# Fitting a helical minibinder to the loops of a plant hydroxylase

A phenylalanine sits in a surface loop of homoarginine-6-hydroxylase 2-ODD-C23.2, from Arabidopsis thaliana, offering a greasy ring among acidic neighbors. That ring and the loops around it formed the target site for a 114-residue minibinder.

Target sequence: MVIYHRKVVFTYVRAKRFYHFLNIEMVTDFKSLLPVIDISPLLAKCDDFDMAEDAGVVEVVGKLDRACRDVGFFYVIGHGISDDLINKVKEMTHQFFELPYEEKLKIKITPTAGYRGYQRIGVNFTSGKQDMHEAIDCYREFKQGKHGDIGKVLEGPNQWPGNPQEYKDLMEKYIKLCTDLSRNILRGISLALGGSPYEFEGKMLRDPFWVMRIIGYPGVNQENVIGCGAHTDYGLLTLINQDDDKTALQVKNVDGDWIPAIPIPGSFICNIGDMLTILSNGVYQSTLHKVINNSPKYRVCVAFFYETNFEAEVEPLDIFKEKHPRKETSQVAKRVVYGQHLINKVLTTFANLVENS

Starting binder: DERVKRLIELAEELLKEAEELIKNGDLEEAIKLAEWLLLEVKYLIFMARMLMEQGDLEAARRLLQLATELINLAQEIVDLALKLNPDSEEAKRLLEEVKKLIDRLEQLLEEIKN

Co-folded model of the target and the binder:
């Protein structure tokens, strides 16, 4: 069982490290160091039988391959989701988090609510410092009994805010669009790995579970407040919709340096997760990232996690073992069961939340 | 060609599952299976076109004939779903996809004949 462990961030705040961190911020004032990928040629052809040979698709696939081999993070533009919807998701989330604490507690996370719902600021500590965020945890809904005793823990509906009144309908529409977008990006990634477009839509992958974390980071008047400690994402692909005018997300590149992911209006930030690392036979590596808050303004981040089927036993796909054979057969050939890992993480997170309340 | 063998085996398993699900009449699960069948058809078409480019027309024909069997089952499921719920937007989208895939399969099978 992997008990996630937050990186020791205070070694980063030593006087010399603090000065170096500021220099990294100044370098990124010119342009993002992460690739920006216009996927509109991919989306225009992703349902076509000839998509693999389309020149526009080939170009996008090449950019996806380079991004996923390098940093594992990229901006997505040309994605077809309206700016209005993307902004309304953030606006309504701001409205909810601005409510009095007692109103937010009406949808608090509990075992009887299937571990879905609101979490207050600061229930996690790493080396004496709080993770300074609040959140709503949402998961794909499923019929009672569908996933056996293991899935029973997450049975039940999501707890959506009633204020703003339109929140549930907006978010359900958004989730469907993010699911479709993630699937289409994964068709491009499948081609980038040398497969058919559909390698991530096989039997154990075509009915994906999803997780959504709706996160609010309170404004701070001090430097280097930990909003979320360093981690990798567990699933296949993450889509991040964040406020446009605050840089807080940092990504660890292949050289071991933390680089800022400066928001680009109208884009999603997209990254690969641990299950994609396994499925690709280690060709693409999931990426450490963290949230460090330096802004006096409240910041919203809505993270959509595209996962495997709940019952998936995840192992490298045969086609990628063939196309990208590994010289050392023991390093990535690990089989994992997605649903068991998810439930263990949910239970551990909740136990910690109760302990620190 | 080892991959072709595995594809044929997988498609045969799908045919058995589709036949059983149709017998049981579970509409929601049948729609999901139809979506899965159409994904497998797209995969088989992709592989058949690769084989045609490599000159292995006999293997390509086998995959396209199997894809034809799978899409016929998907069409049966979609037709049943629309009979039971004519307003199903999922079934309507699948029906349009079925029609497009049938046209593509017929085109490719004709190309192999010539």

All structures and outcomes here were computed, not measured.

At the start, Leu101 and Arg104 on the binder's helix 4 touched that ring, target Phe49. Binder helix 2 lay along the target loop running from Ser196 to Arg206. Each design below was made from, and compared with, the best so far, called the working design. Substitutions always refer to the binder.

## 1. Met47Tyr + Leu101Ala

With Met47Tyr + Leu101Ala, predicted binding improved greatly over the starting design. On binder helix 2, Met47 had made no steady contact, whereas tyrosine rested against target Ser196 and hydrogen-bonded to target Glu199. The smaller Ala101 still touched target Phe49, which binder Lys42 now reached too. Tyrosine's reach and hydroxyl plausibly suited this polar patch, but either substitution could have helped. Both were kept.

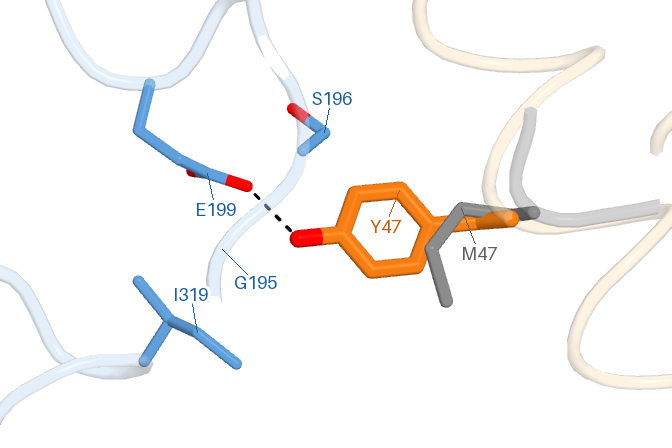
Met47Tyr beside target Gly195, Ser196, Glu199 and Ile319, with the old side chain gray, the new one orange and target residues blue. The close-ups each come from a single predicted structure, whose polar contacts are dashed; a bond that most other predictions lack is treated as absent in the text.

## 2. Lys42Glu + Phe46Leu + Tyr47Thr

Consider Lys42Glu + Phe46Leu + Tyr47Thr. Relative to the working design, predicted affinity fell sharply. On the target, binder Lys42 had touched Phe49 and Tyr198, binder Phe46 had covered Gly195 through Pro197, and binder Tyr47 had engaged Ser196 and Glu199. With one charge reversed and two rings removed, the binder could no longer be placed reliably, so no single loss could be blamed. The set was dropped.

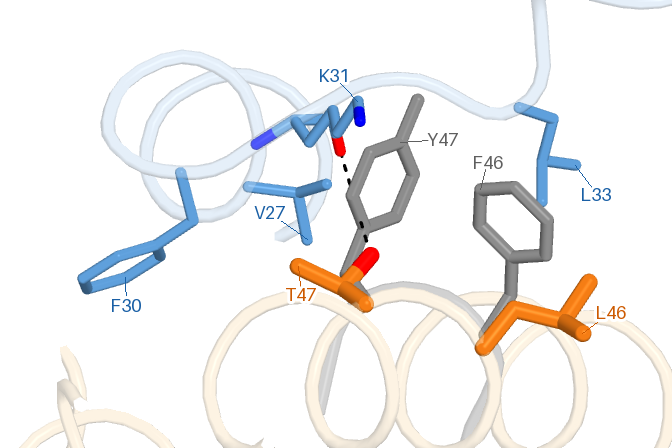
Tyr47Thr and Phe46Leu, with the old binder overlaid on the new pose, near target Val27, Phe30, Lys31 and Leu33.

## 3. Leu33Ala + Tyr47Leu + Ala101Leu

The computed effect of Leu33Ala + Tyr47Leu + Ala101Leu on binding was strongly unfavorable. Leu47 lost tyrosine's contacts with target Ser196 and Glu199, and Leu101 no longer met target Phe49. Binder position 33 made no steady contact either way. This suggested that Tyr47, Ala101 or both mattered, and the working design stood.

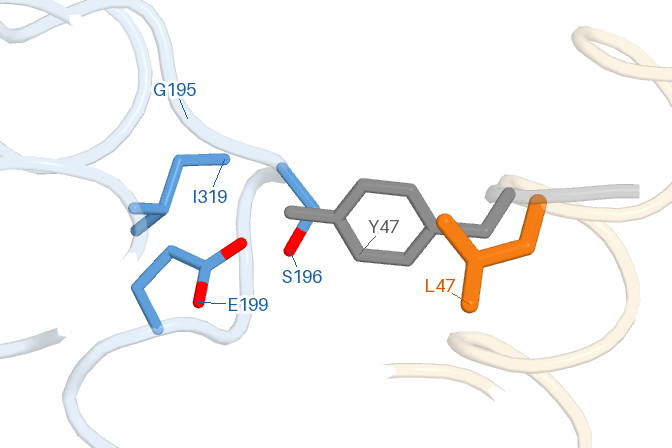
Tyr47Leu near target Gly195, Ser196, Glu199 and Ile319.

## 4. Leu10Ala + Ala30Leu + Leu33Ala + Glu35Asp + Glu40Asp

Leu10Ala + Ala30Leu + Leu33Ala + Glu35Asp + Glu40Asp was expected to improve binding. On helix 2, Asp40 formed a salt bridge to target Arg206 that the longer glutamate had not, and binder Leu39 settled against the same arginine. On helix 1, Ala10 gave up leucine's contact with target Lys203. The other three positions stayed off the target. The salt bridge was a plausible contributor, though not tested alone. All five were carried forward.

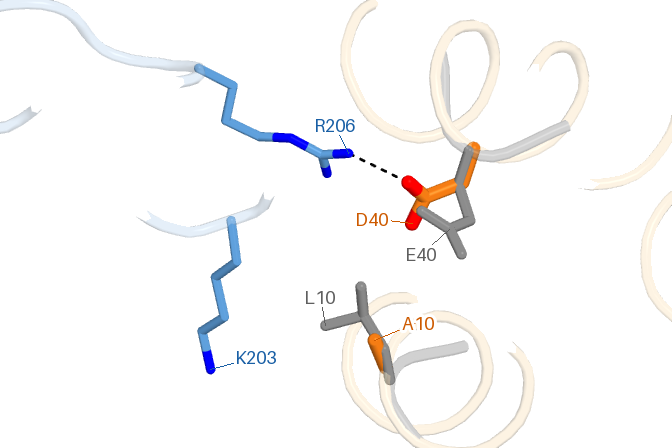
Leu10Ala and Glu40Asp with target Lys203 and Arg206.

## 5. Arg3Glu

With Arg3Glu, predicted binding held about steady. On helix 1, Arg3 had touched target Ile319 and paired with target Glu322, and glutamate instead set one negative charge near another. New contacts elsewhere, including binder Tyr47 with target Ile319, may have compensated. Arg3 stayed.

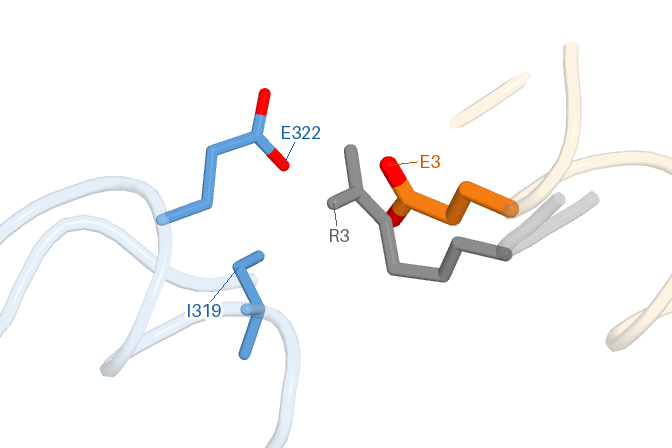
Arg3Glu near target Ile319 and Glu322.

## 6. Ala10Arg

Consider Ala10Arg. Modelled affinity was neither clearly raised nor lowered. Where alanine had made no steady contact, arginine brought a positive charge close to target Arg206. Binder Glu17 gained a salt bridge to target Lys203 while binder Arg6 lost one to target Asp318, perhaps an even trade. The substitution was set aside.

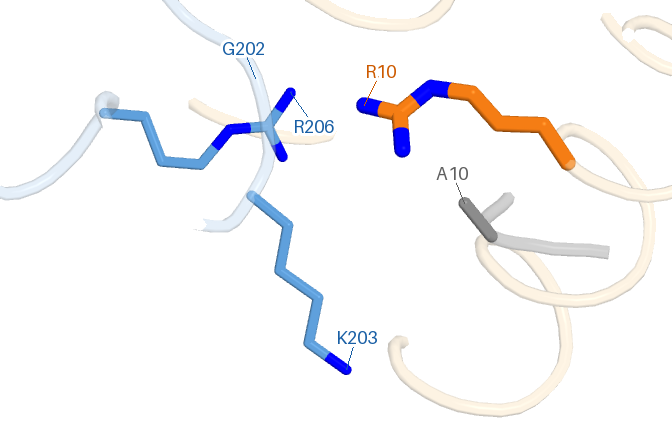
Ala10Arg near target Gly202, Lys203 and Arg206.

## 7. Leu39Ile

The predicted effect of Leu39Ile on binding was essentially nil. Isoleucine, which branches closer to the backbone, kept this helix 2 position against target Tyr198 and Glu201 but lost target Arg206. Binder Leu14 picked up that arginine, possibly filling the gap. The working design was unchanged.

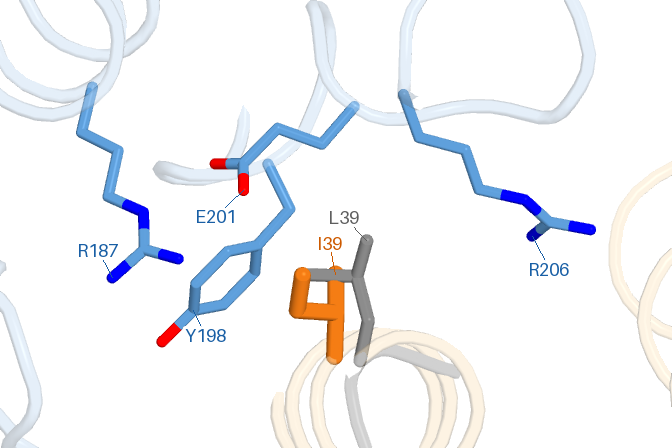
Leu39Ile among target Arg187, Tyr198, Glu201 and Arg206.

## 8. Asp1Ser + Ala33Met + Leu39Ile

Asp1Ser + Ala33Met + Leu39Ile was expected to strengthen binding. Ile39 again touched target Tyr198 and Glu201 and let go of Arg206. Neither the binder's first residue nor position 33 on helix 2 held a steady target contact, before or after. Since Leu39Ile alone had been neutral, the gain apparently needed at least one of them, but the contacts did not explain it. All three were kept.

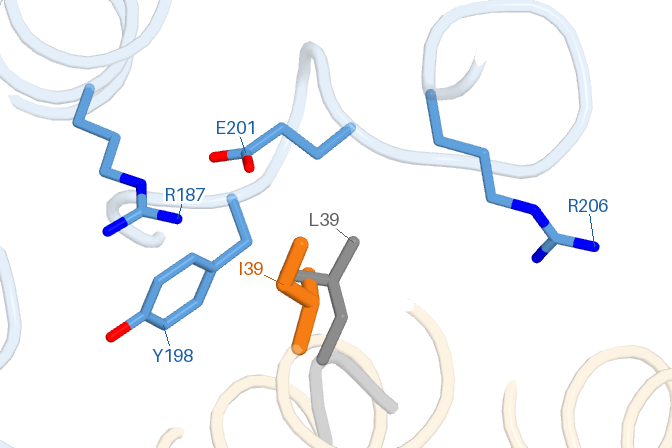
Leu39Ile in this combination, with target Arg187, Tyr198, Glu201 and Arg206.

## 9. Glu9Arg

With Glu9Arg, computed binding stayed level with the working design. Neither side chain at this helix 1 position engaged the target, which probably explained why reversing the charge mattered little. It was not retained.

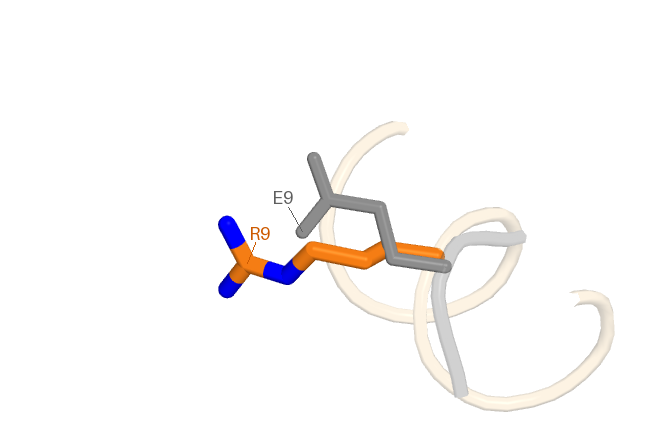
Glu9Arg, with no target residue close enough to draw.

## 10. Ile45Phe

Consider Ile45Phe. Predicted affinity was about unchanged. Isoleucine on helix 2 already touched target Phe49, and so did the larger ring. Binder Lys100 gained contact with Phe49 as binder Ala101 lost it, suggesting that the packing had merely been rearranged. Ile45 stayed.

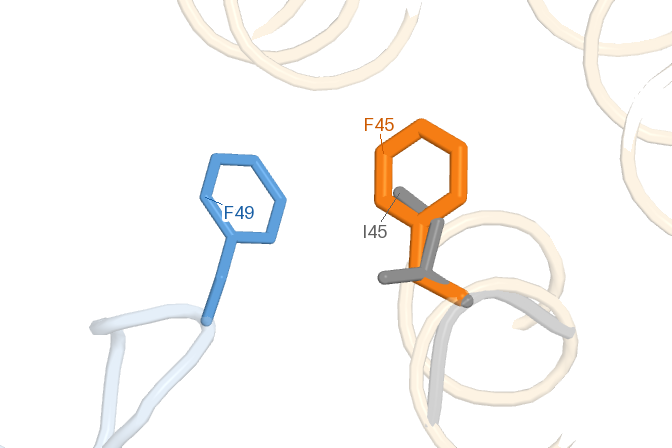
Ile45Phe beside target Phe49.

## 11. Arg3Trp + Tyr43Lys + Phe46Gln

The computed effect of Arg3Trp + Tyr43Lys + Phe46Gln on binding was neutral. Trp3 spread beyond target Ile319 to Asp318 and Glu322, hydrogen-bonding to the latter. Lys43 kept target Tyr198, lost target Ser196 and replaced tyrosine's hydrogen bond to target Glu199 with a salt bridge. Gln46 held target Ser196 but lost Pro197. Gains and losses may have cancelled, and none of the three was kept.

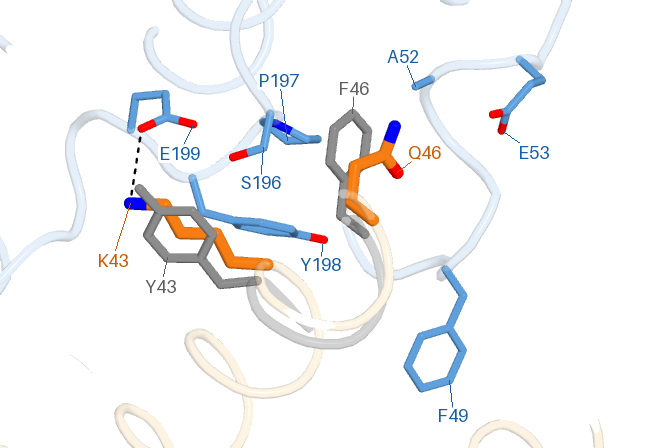
Phe46Gln and Tyr43Lys with target residues including Phe49, Ser196, Pro197, Tyr198 and Glu199.

## 12. Leu27Tyr + Ile45Phe

Leu27Tyr + Ile45Phe was expected to leave binding much as it was. Position 27 on helix 2 made no steady contact with either side chain. Phe45 met target Phe49, and binder Lys100 again replaced Ala101 against that ring. The pair was set aside.

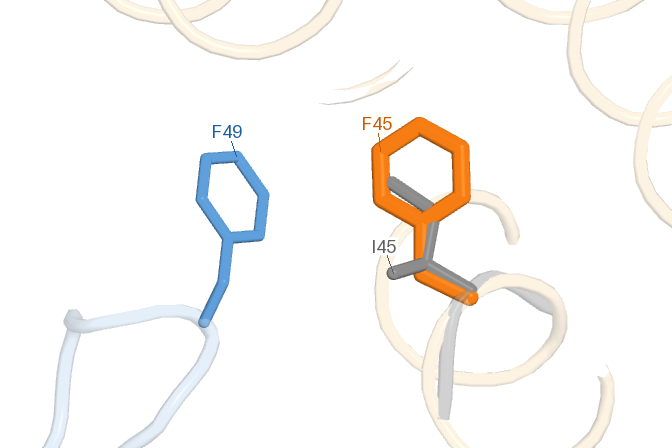
Ile45Phe in this pairing, next to target Phe49.

## 13. Ala10Arg + Glu12Arg + Ile45Phe

With Ala10Arg + Glu12Arg + Ile45Phe, predicted binding improved slightly. Unlike alanine, Arg10 touched target Gly202 and hydrogen-bonded to the backbone of target Tyr198 and Glu201, although it lay near the like charge of target Arg206. Position 12 stayed off the target. Phe45 and binder Lys100 met target Phe49, while binder Tyr43 lost target Ser196 and Glu199.

Arginine is well suited to bonding with a loop's exposed carbonyls, but Ala10Arg and Ile45Phe had each been neutral alone, so the small gain could only be assigned to the combination. It became the working design.

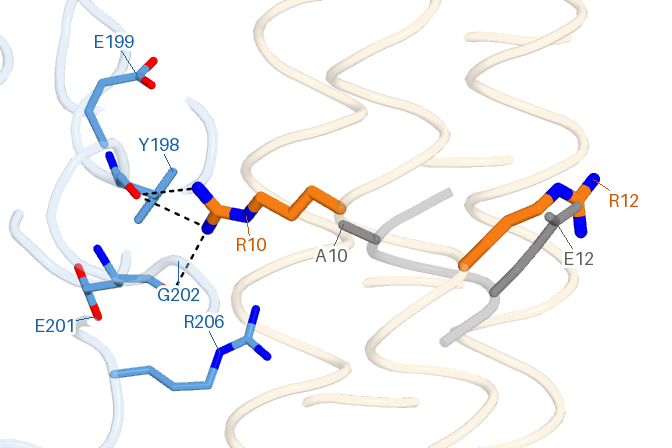
Ala10Arg and Glu12Arg with target Tyr198, Glu199, Glu201, Gly202 and Arg206.

## 14. Tyr43Asn

Consider Tyr43Asn. Modelled affinity hardly moved. Asparagine preserved this helix 2 contact with target Tyr198 and added a hydrogen bond to target Ser196. Together with the earlier lysine, this suggested that the position did not need a ring. Tyr43 nevertheless stayed.

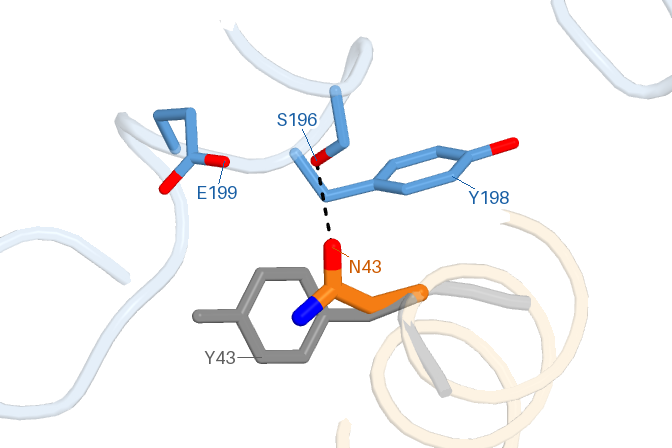
Tyr43Asn near target Ser196, Tyr198 and Glu199.

## 15. Phe46Met

The predicted effect of Phe46Met on binding was negligible. Flexible, hydrophobic methionine still covered target Ser196 and Pro197, though not Gly195. Binder Tyr47 lost its hold on target Ser196 and Glu199 while binder Tyr43 regained both, hinting that one tyrosine could stand in for the other. The substitution was not kept.

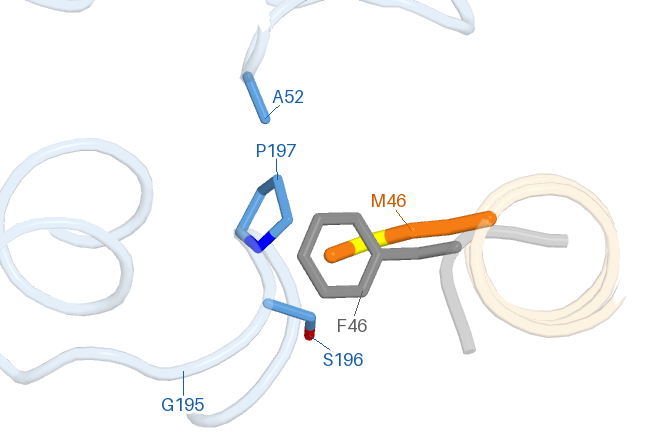
Phe46Met near target Ala52, Gly195, Ser196 and Pro197.

## The final design

Design 13 was the best overall, with a confidently modelled interface and far better predicted binding than the start.

Final binder: SERVKRLIERARELLKEAEELIKNGDLEELIKMADWLLIDVKYLFFYARMLMEQGDLEAARRLLQLATELINLAQEIVDLALKLNPDSEEAKRLLEEVKKAIDRLEQLLEEIKN

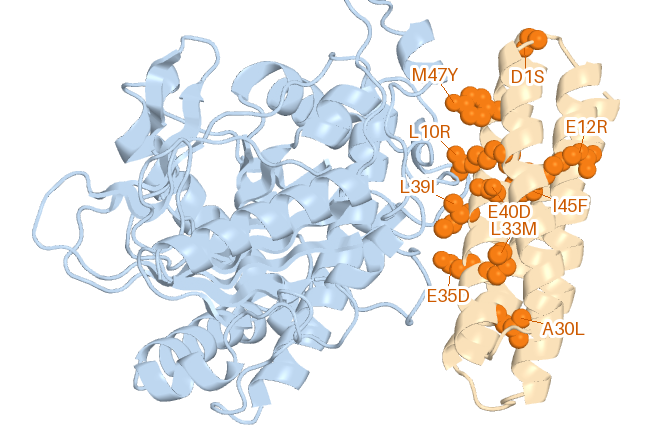
The whole final complex, with the target pale blue, the binder pale orange and side chains that differ from the start as orange spheres.

## What this target wants

The predictions favored a binder whose helix 2 followed the target loop from Gly195 to Asp207. Binder Trp36 met target Arg206 and Asp207, leucine or isoleucine at binder position 39 met target Tyr198 and Glu201, and phenylalanine or methionine at 46 covered target Ser196 and Pro197. Binder position 43 accepted varied hydrogen-bonding side chains. Tyrosine at 47 together with a small alanine at 101 gave the largest predicted gain.

Target Phe49 was surrounded by binder Phe45 and the long side chains of Lys42, Lys100 and Arg104, though isoleucine at 45 did about as well. Binder Arg49 and Arg104 supplied positive charge for the target's acidic patch at Asp50 and Glu53. Helix 1 added polar contacts but was forgiving: even trading a salt bridge for like charges at binder position 3 changed little.

What the predictions disfavored was replacing Tyr47 with a smaller side chain while also disturbing Lys42 and Phe46 or enlarging Ala101. They favored keeping that central group of binder residues together and exploring around it, where some substitutions that were neutral alone became part of better combinations.